# Shaping a minibinder against a tunicamycin resistance protein

Let's begin with a tryptophan. It sits on a helix of our target, a tunicamycin resistance protein from Lactobacillales, and offers its broad ring to a 92-residue minibinder. The structures and outcomes we will see all come from computation, and none has been confirmed by experiment.

The target sequence, possibly one domain of the protein, is: MIYLTKQIEWRLILMIIWINGAFGAGKTTVATELVKQIQPSFLYDPENIGDLFRSNLPISMQKSDFQYYPEWRQWNVHLLKKIYQEYEGDIIVPMTIYKTEAVSEILGKLREENIPVCHIQLDVSKETIISRLQERPKSLIEWGESKVDEILEAFKSVPQHEKINNSDTSLDTVIKEIIEKTIYIKNNL

The starting binder is: MRVFTLEEVEEIAGTAVDILFPREFRGEYDEEESVAYIRRLFREILGSIPNPTEEDAEAAAEILYEKFAERGRDSDELRELALRIAREVVEE

Modelled complex:
């Protein structure tokens, strides 16, 4: 009875697992595998909300990055809070966020409302990201290098304990590390 | 009516390229979606002009092409595609 009671209590500790990283960092692959191994869980895609802005705003009102929309930030927080309150499983969120407003207004707001957030920064070398561009025109590679530099500069402020190397690490090892971090967070709430 | 200034058209076109360009970079390119997005762009810009002309289509298409070219995408195919879509919009 005591052991079973503790197991029930652990299953009731729910969280948001945010998989962050530059494009090419492997966010979708990691999140898809996590959903298979963490049961029950739900894969939440903030880009579905972003797609509404792309389809439902006049072109002259559009911004080049979803992170610039206050409504995109606010609506994701609202929906994630609703899922957290009503769904009996973890929430896995693969999304690049690196703009200061997006990080503070999404992750910060969720934490202010006492929603546990495990933020994982998939750390991928510039060389690994660029290697995926080998079949692109040289000018596109040069543009991509500049964009990668911008994103990686923003990620310097992410604490090391939130980073997981995904350049030379097997998927199984990355998943194991993420699961260990989630268990550690749940044990220390 | 609201007629966009040249500076506004350039900004709108530049933003549109910044939306479309990363899709190719990430390997998420879809030609039909890109064409549809460019058509929406031209409908908004050219549709704000009373009785838009062929010259208006040519100017809008050149501005969009120049924004692609500034970002390293300069091809005759892209220029011709932009022009074709803009002309189709004016003929609507």
């Amino acid at each position: 009875m005591i052991y079973l009671t503790k197991q029930i209590e652990w299953r009731l500790i729910l969280m948001i697992i945010w998989i962050n990283g530059a494009f090419g960092a492997g966010k979708t692959t990691v999140a898809t595998e996590l959903v298979k191994q963490i049961q029950p869980s739900f894969l939440y895609d903030p880009e579905n909300i972003g797609d509404l802005f792309r389809s439902n705003l006049p072109i002259s009102m559009q911004k080049s990055d979803f992170q610039y929309y206050p409504e995109w930030r606010q609506w994701n927080v609202h929906l994630l809070k609703k899922i957290y309150q009503e769904y009996e499983g973890d929430i896995i969120v693969p999304m690049t966020i690196y703009k200061t407003e997006a990080v503070s207004e999404i992750l910060g707001k969720l934490r202010e409302e006492n929603i546990p957030v495990c933020h994982i920064q998939l750390d991928v070398s510039k060389e690994t990201i660029i290697s995926r561009l080998q079949e692109r025109p040289k000018s596109l590679i040069e543009w991509g290098e500049s964009k990668v530099d911008e994103i990686l500069e923003a990620f310097k402020s992410v604490p090391q304990h939130e980073k997981i190397n995904n350049s030379d690490t097997s998927l199984d090892t990355v998943i194991k590390e993420i699961i260990e971090k989630t268990i550690y967070i749940k044990n220390n709430l | 009516m609201r007629v966009f200034t040249l500076e506004e058209v350039e900004e709108i076109a530049g933003t549109a390229v910044d939306i479309l360009f990363p899709r190719e970079f990430r390997g998420e390119y879809d030609e039909e979606e890109s064409v549809a997005y460019i058509r929406r762009l031209f409908r908004e810009i050219l549709g704000s002009i009373p009785n838009p002309t062929e010259e208006d289509a040519e100017a809008a298409a050149e501005i969009l092409y120049e924004k692609f070219a500034e970002r390293g995408r300069d091809s005759d195919e892209l220029r011709e595609l932009a022009l074709r879509i803009a002309r189709e919009v004016v003929e609507e």

That tryptophan is the target's Trp143, which forms a hydrophobic patch with Phe23, Leu133 and Leu140. The binder's first helix reaches this patch. Both that helix and the second also meet another stretch of the target, running from Arg54 through Ile59 to Ser64.

Every mutation is made in the binder, and each variant is built on the best design so far, which we'll call the reference.

## Around the target's Ile59 and Ser60

We start with leucine in place of Ile12 and tyrosine in place of Leu41. Ile12, on the first helix, rests against the target's Ser60, while Leu41, on the second, meets its Ile59. If these mutations go ahead, the reference is predicted to remain the better binder.

Both new residues keep the old partners. Elsewhere, the binder's Arg23 gains a salt bridge to the target's Asp51, but its Tyr37 loses a hydrogen bond to the target's Gln62. The new shapes may shift how the helices sit, though we can't divide the blame between them.

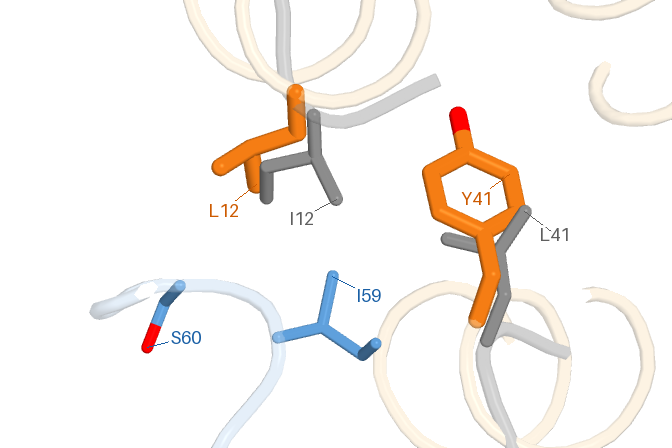
Leucine in place of Ile12 and tyrosine in place of Leu41 beside the target's Ile59 and Ser60, with old side chains gray, new ones orange and target residues blue. The close-ups each come from a single predicted structure, whose polar contacts are dashed; the text goes by what most predictions agree on, which may be fewer bonds.

## The Trp143 patch and the second helix

Next comes histidine in place of Glu24, a first-helix residue lying against the target's Leu140. In the model, this appears to impair binding. Histidine touches the same leucine, so the contacts don't explain the loss. We keep glutamate.

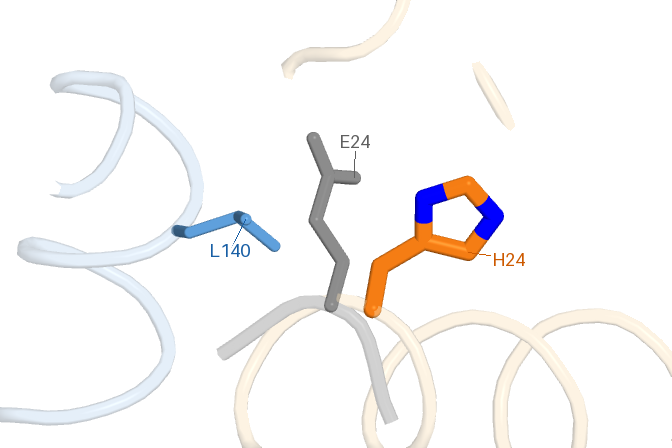
Histidine in place of Glu24, beside the target's Leu140.

Now take leucine in place of both Phe25 and Tyr37. Phe25, on the first helix, nestles among the target's Phe23, Leu133, Leu140, Trp143 and Gly144. Tyr37, on the second, lies against the target's Arg54, Ile59 and Gln62 and hydrogen-bonds to that glutamine. The pair leaves the binder's predicted hold far looser than the reference's.

No reliable bound arrangement emerges. We have removed an aromatic ring from each half of the site, and either loss could be responsible.

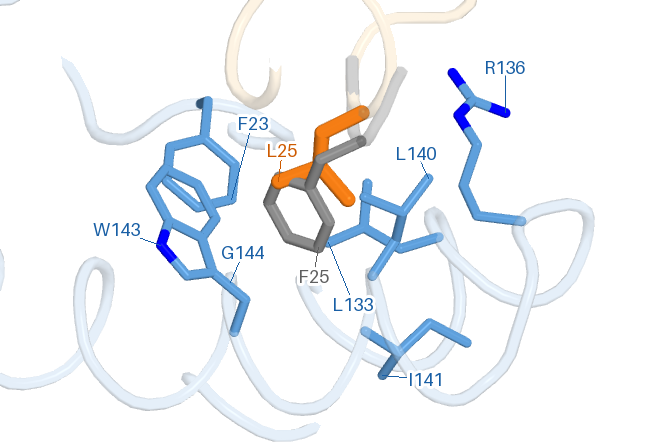
Leucine in place of Phe25, with target residues including Phe23, Leu133, Leu140 and Trp143.

What about glutamine in place of Phe21? This first-helix ring covers the target's Leu140 and Trp143. The mutation appears severely detrimental to predicted binding, and the binder can't be placed with confidence. A polar amide is probably a poor cover for such a greasy surface.

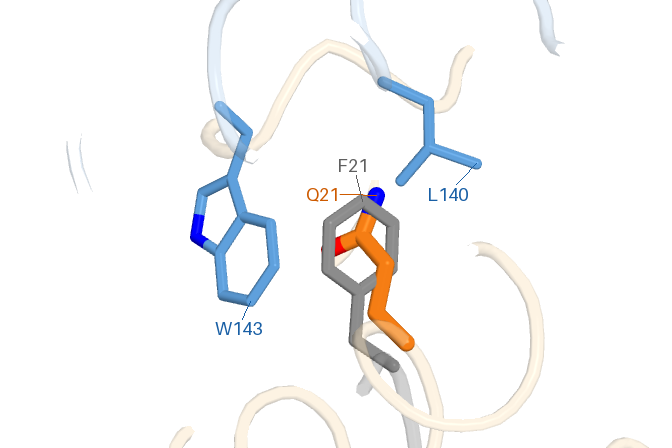
Glutamine in place of Phe21, laid onto the reference's pose near the target's Leu140 and Trp143.

Our next variant has leucine in place of Phe25 and tyrosine in place of Glu44. We know Phe25 sits in the hydrophobic patch. Glu44, on the second helix, touches the target's Pro58 and Ile59, and hydrogen-bonds to the backbone of Ile59 and Ser60 and to the serine's side chain. Introducing the pair sharply decreases the computed affinity.

Again there is no trustworthy complex to inspect. Lost packing and lost carboxylate hydrogen bonds are both plausible causes.

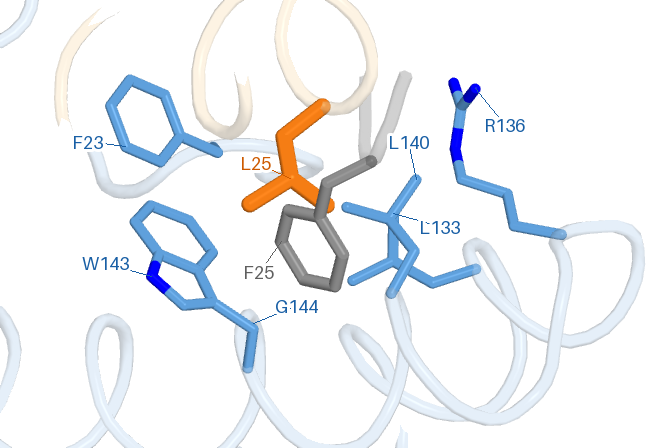
Leucine in place of Phe25, shown among the target's Phe23, Leu133, Arg136, Leu140, Trp143 and Gly144.

Staying on the second helix, consider valine in place of Tyr37 and aspartate in place of Arg40. Tyr37 reaches the target's Gln62, while Arg40 touches its Ile59 and hydrogen-bonds to the backbone of its Arg54 and Leu57. With both mutations in, we expect the reference to be the better binder.

Valine retains only the contact with Arg54, and aspartate only that with Ile59. These short side chains probably lack the reach of the originals, and aspartate can't donate hydrogen bonds to backbone carbonyls as arginine does.

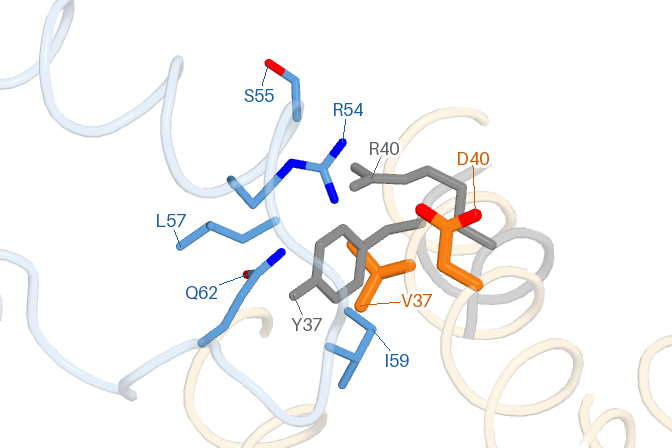
Valine in place of Tyr37 and aspartate in place of Arg40, near the target's Arg54, Leu57, Ile59 and Gln62.

Back on the first helix, we try leucine in place of Phe21, the ring over the target's Leu140 and Trp143. As modeled, this leaves binding essentially unaffected, and the reference stays.

Leucine gives up Leu140 but keeps Trp143, and the binder's Ile19 picks up the target's Ser64. Set this beside the glutamine result, and position 21 seems to need a hydrophobic side chain, though not necessarily an aromatic one.

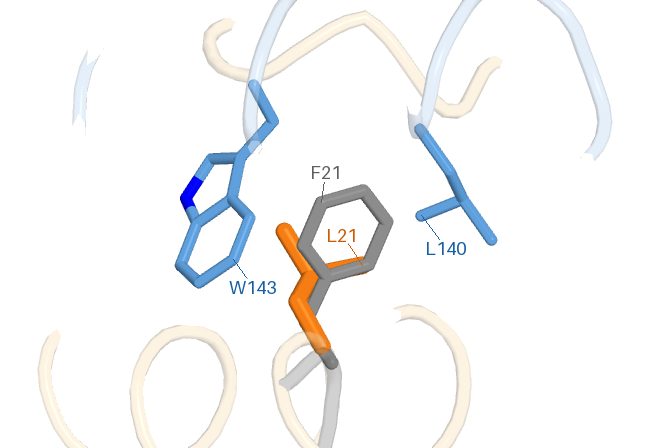
Leucine in place of Phe21, beside the target's Leu140 and Trp143.

Now we put glutamate in place of Phe25, in the middle of the target's hydrophobic patch. This leaves the computed hold much looser, with no dependable binding geometry. Here the mutation stands alone, so we can say that position 25 matters. Burying a charge among nonpolar side chains is the likely problem.

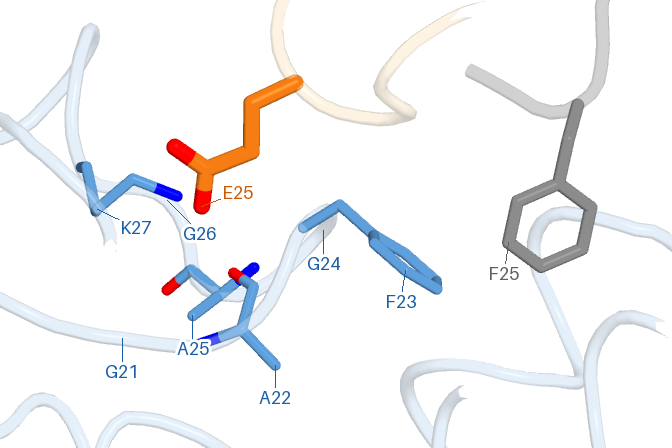
Glutamate in place of Phe25, laid onto the reference's pose beside target residues Gly21 through Lys27, including Phe23.

## Along the first helix

Let's look at leucine in place of Ile12 by itself, where isoleucine meets the target's Ser60. The mutation appears detrimental to predicted binding.

Leucine touches both Ser60 and Ile59 of the target. However, the binder's Phe4 leaves Ser60, its Thr15 trades Ser64 for Gln62, and its Tyr37 loses the hydrogen bond to Gln62, as in our first variant. Moving the side chain's branch point may be enough to unsettle the neighbors.

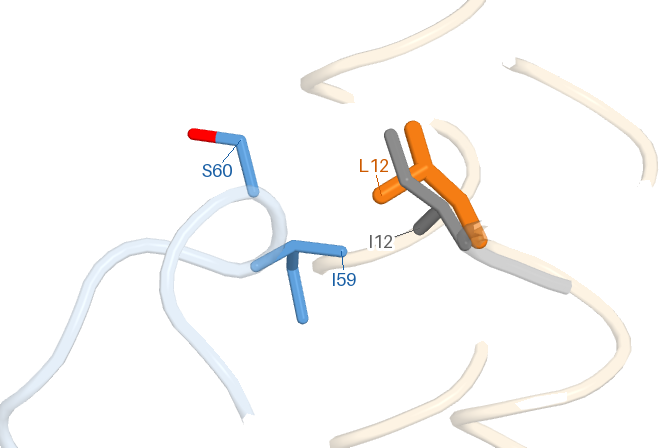
Leucine in place of Ile12, beside the target's Ile59 and Ser60.

Next we pair tyrosine in place of Asp18 with leucine in place of Phe25. Asp18 only grazes the target's Ser64, whereas Phe25 is surrounded by the hydrophobic patch. Introducing these mutations greatly decreases the predicted affinity.

This time we have contacts to examine. Tyrosine lies against the target's Ser64 and Trp143. Leucine keeps most of the patch and makes a backbone hydrogen bond to the target's Arg136, but misses Gly144. New salt bridges form, while the binder's Tyr37 loses its hydrogen bond. Every variant with Leu25 has fared very badly, which suggests it underfills the patch, although each carries a second mutation.

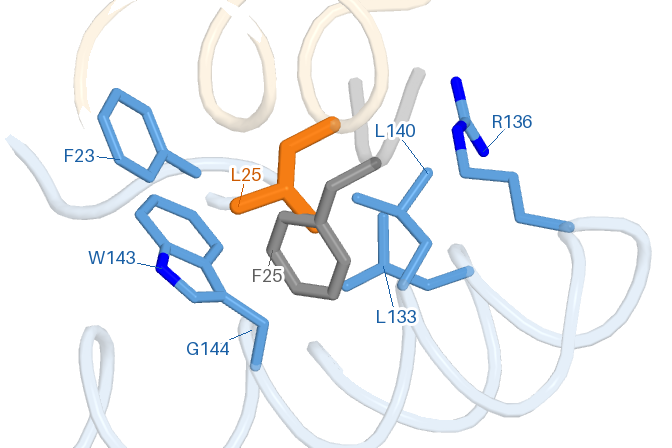
Leucine in place of Phe25, with the target's Phe23, Leu133, Arg136, Leu140, Trp143 and Gly144.

Consider glutamine in place of Ile19 and tyrosine in place of Gly27. Ile19 leans on the target's Arg54, and Gly27, in the loop after the helix, just brushes its Arg136. If we make both changes, the reference should remain the better binder, according to the prediction.

Glutamine hydrogen-bonds through its backbone to the target's Arg54, and also bonds to the backbone of Lys63. Tyrosine finds no lasting partner. The cost might lie in lost nonpolar packing or in taking a flexible glycine from the loop.

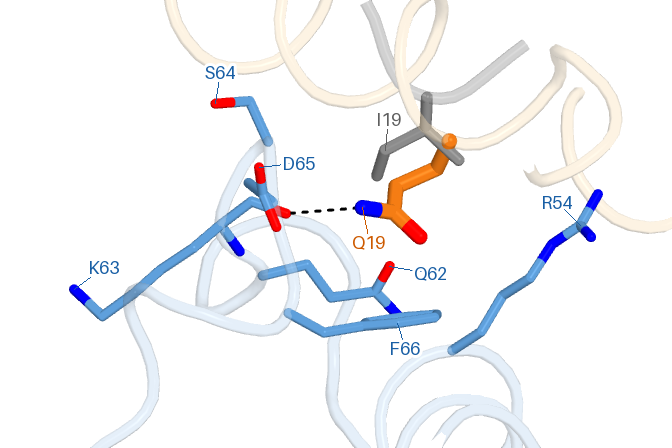
Glutamine in place of Ile19, near the target's Arg54 and Gln62 through Phe66.

Now we have leucine in place of both Phe21 and Arg23. Phe21 covers the target's Leu140 and Trp143, and the binder's Arg23 has no consistent partner in the reference. The modeled pair appears to enhance binding, and this variant becomes the reference.

Leu21 stays on Trp143. Leu23 settles against the target's Arg54, while the binder's Ile19 moves from that arginine to Lys63 and Ser64. Since Leu21 alone was neutral, the difference points to Leu23. It plausibly suits the nonpolar stem of Arg54, and it removes a positive charge from that neighborhood.

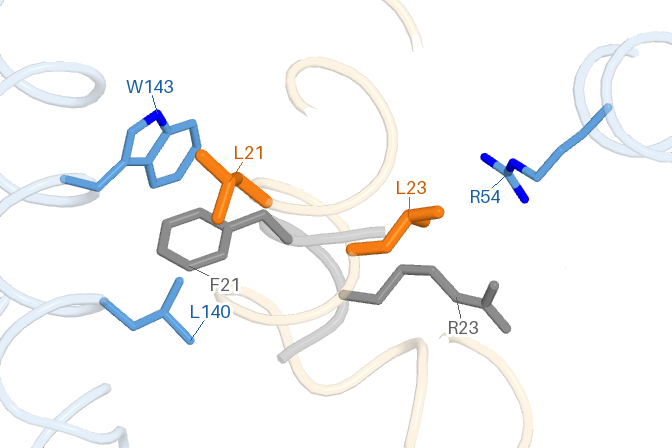
Leucine in place of Phe21 and Arg23, with the target's Arg54, Leu140 and Trp143.

## The target's Gln62, Ser139 and Pro58

On this new reference, we try glutamate in place of Tyr37, which contacts the target's Arg54, Ile59 and Gln62. The predicted hold becomes far looser, and no convincing complex is found.

You might expect an acid to do well near an arginine, but it probably can't replace the ring's packing. That fits the setbacks with leucine and valine here, although both came with other mutations.

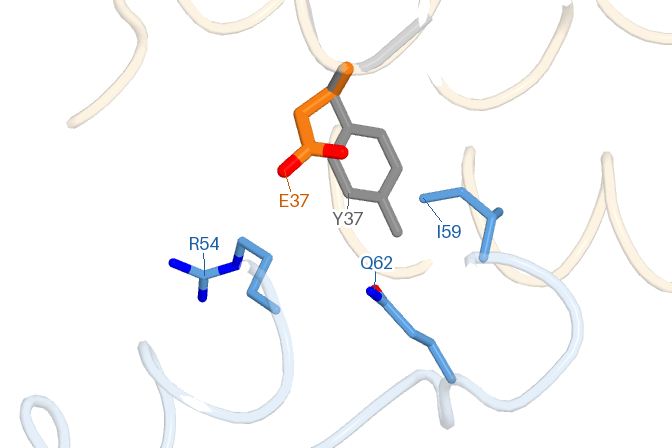
Glutamate in place of Tyr37, laid onto the reference's pose near the target's Arg54, Ile59 and Gln62.

Out in a binder loop, we put glutamine in place of Arg73, which rests against the target's Ser139. This appears beneficial to predicted binding, so we carry it forward along with both leucines.

Glutamine keeps the contact and adds hydrogen bonds to the serine's side chain and backbone, although the binder's Glu24 slips off the target's Leu140. A shorter amide that both donates and accepts hydrogen bonds seems well matched to this serine.

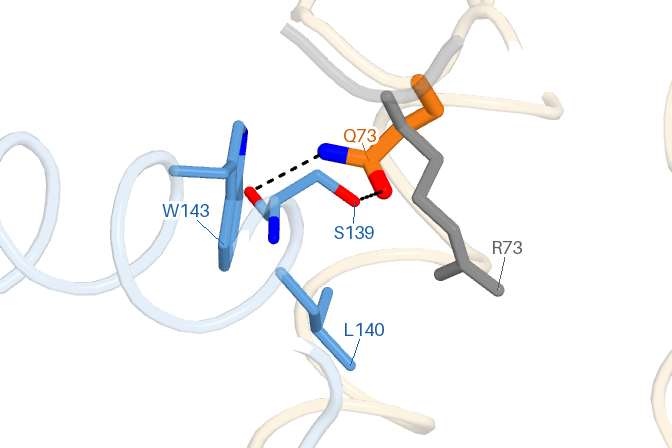
Glutamine in place of Arg73, with the target's Ser139, Leu140 and Trp143.

Then there is methionine in place of Glu44, which touches the target's Pro58, Ile59 and Ser60 and hydrogen-bonds to the latter two. Introducing it decreases the expected affinity, so glutamate stays.

Methionine still touches Ile59 and Ser60, but the hydrogen bonds are gone, and the binder's Ile12 and Leu41 both lose Ile59. The carboxylate probably pins this target loop in place, a job that tyrosine would also do poorly.

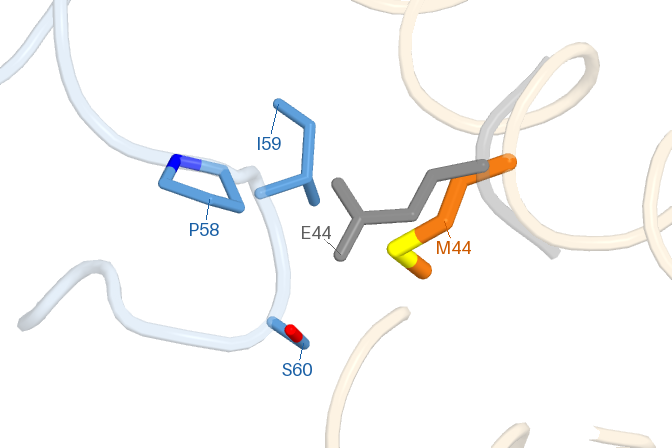
Methionine in place of Glu44, beside the target's Pro58, Ile59 and Ser60.

## What the target wants

Our best design carries leucine in place of Phe21 and Arg23, and glutamine in place of Arg73. It is predicted to bind far better than the starting design, with a confidently modeled interface.

Its sequence is: MRVFTLEEVEEIAGTAVDILLPLEFRGEYDEEESVAYIRRLFREILGSIPNPTEEDAEAAAEILYEKFAERGQDSDELRELALRIAREVVEE

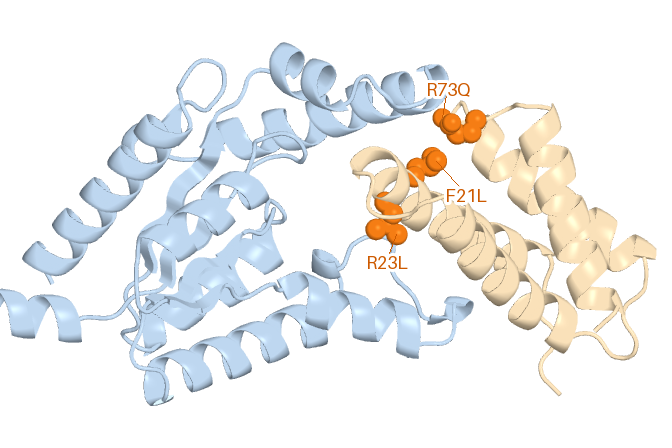
The whole final complex, with the target pale blue, the binder pale orange and the side chains that differ from the start as orange spheres.

At the target's Trp143 patch, the predictions favor a large nonpolar ring at binder position 25 and a hydrophobic residue, leucine or phenylalanine, at 21. Nearby, they prefer glutamate to histidine at 24, and glutamine at 73 to hydrogen-bond with the target's Ser139.

Across the site, they favor leucine at 23 against the target's Arg54, isoleucine at 12, tyrosine at 37 to pack and bond with the target's Gln62, and glutamate at 44 to grip the backbone of its Ile59 and Ser60. Ile19, Arg40 and Leu41 look worth keeping, though each was changed only as part of a pair.

The predictions warn against polar or charged side chains on the hydrophobic patch, against replacing the rings at 25 and 37, and against trading the hydrogen bonds at 44 for packing alone. Be wary, too, of a new salt bridge or contact that comes at the expense of these interactions.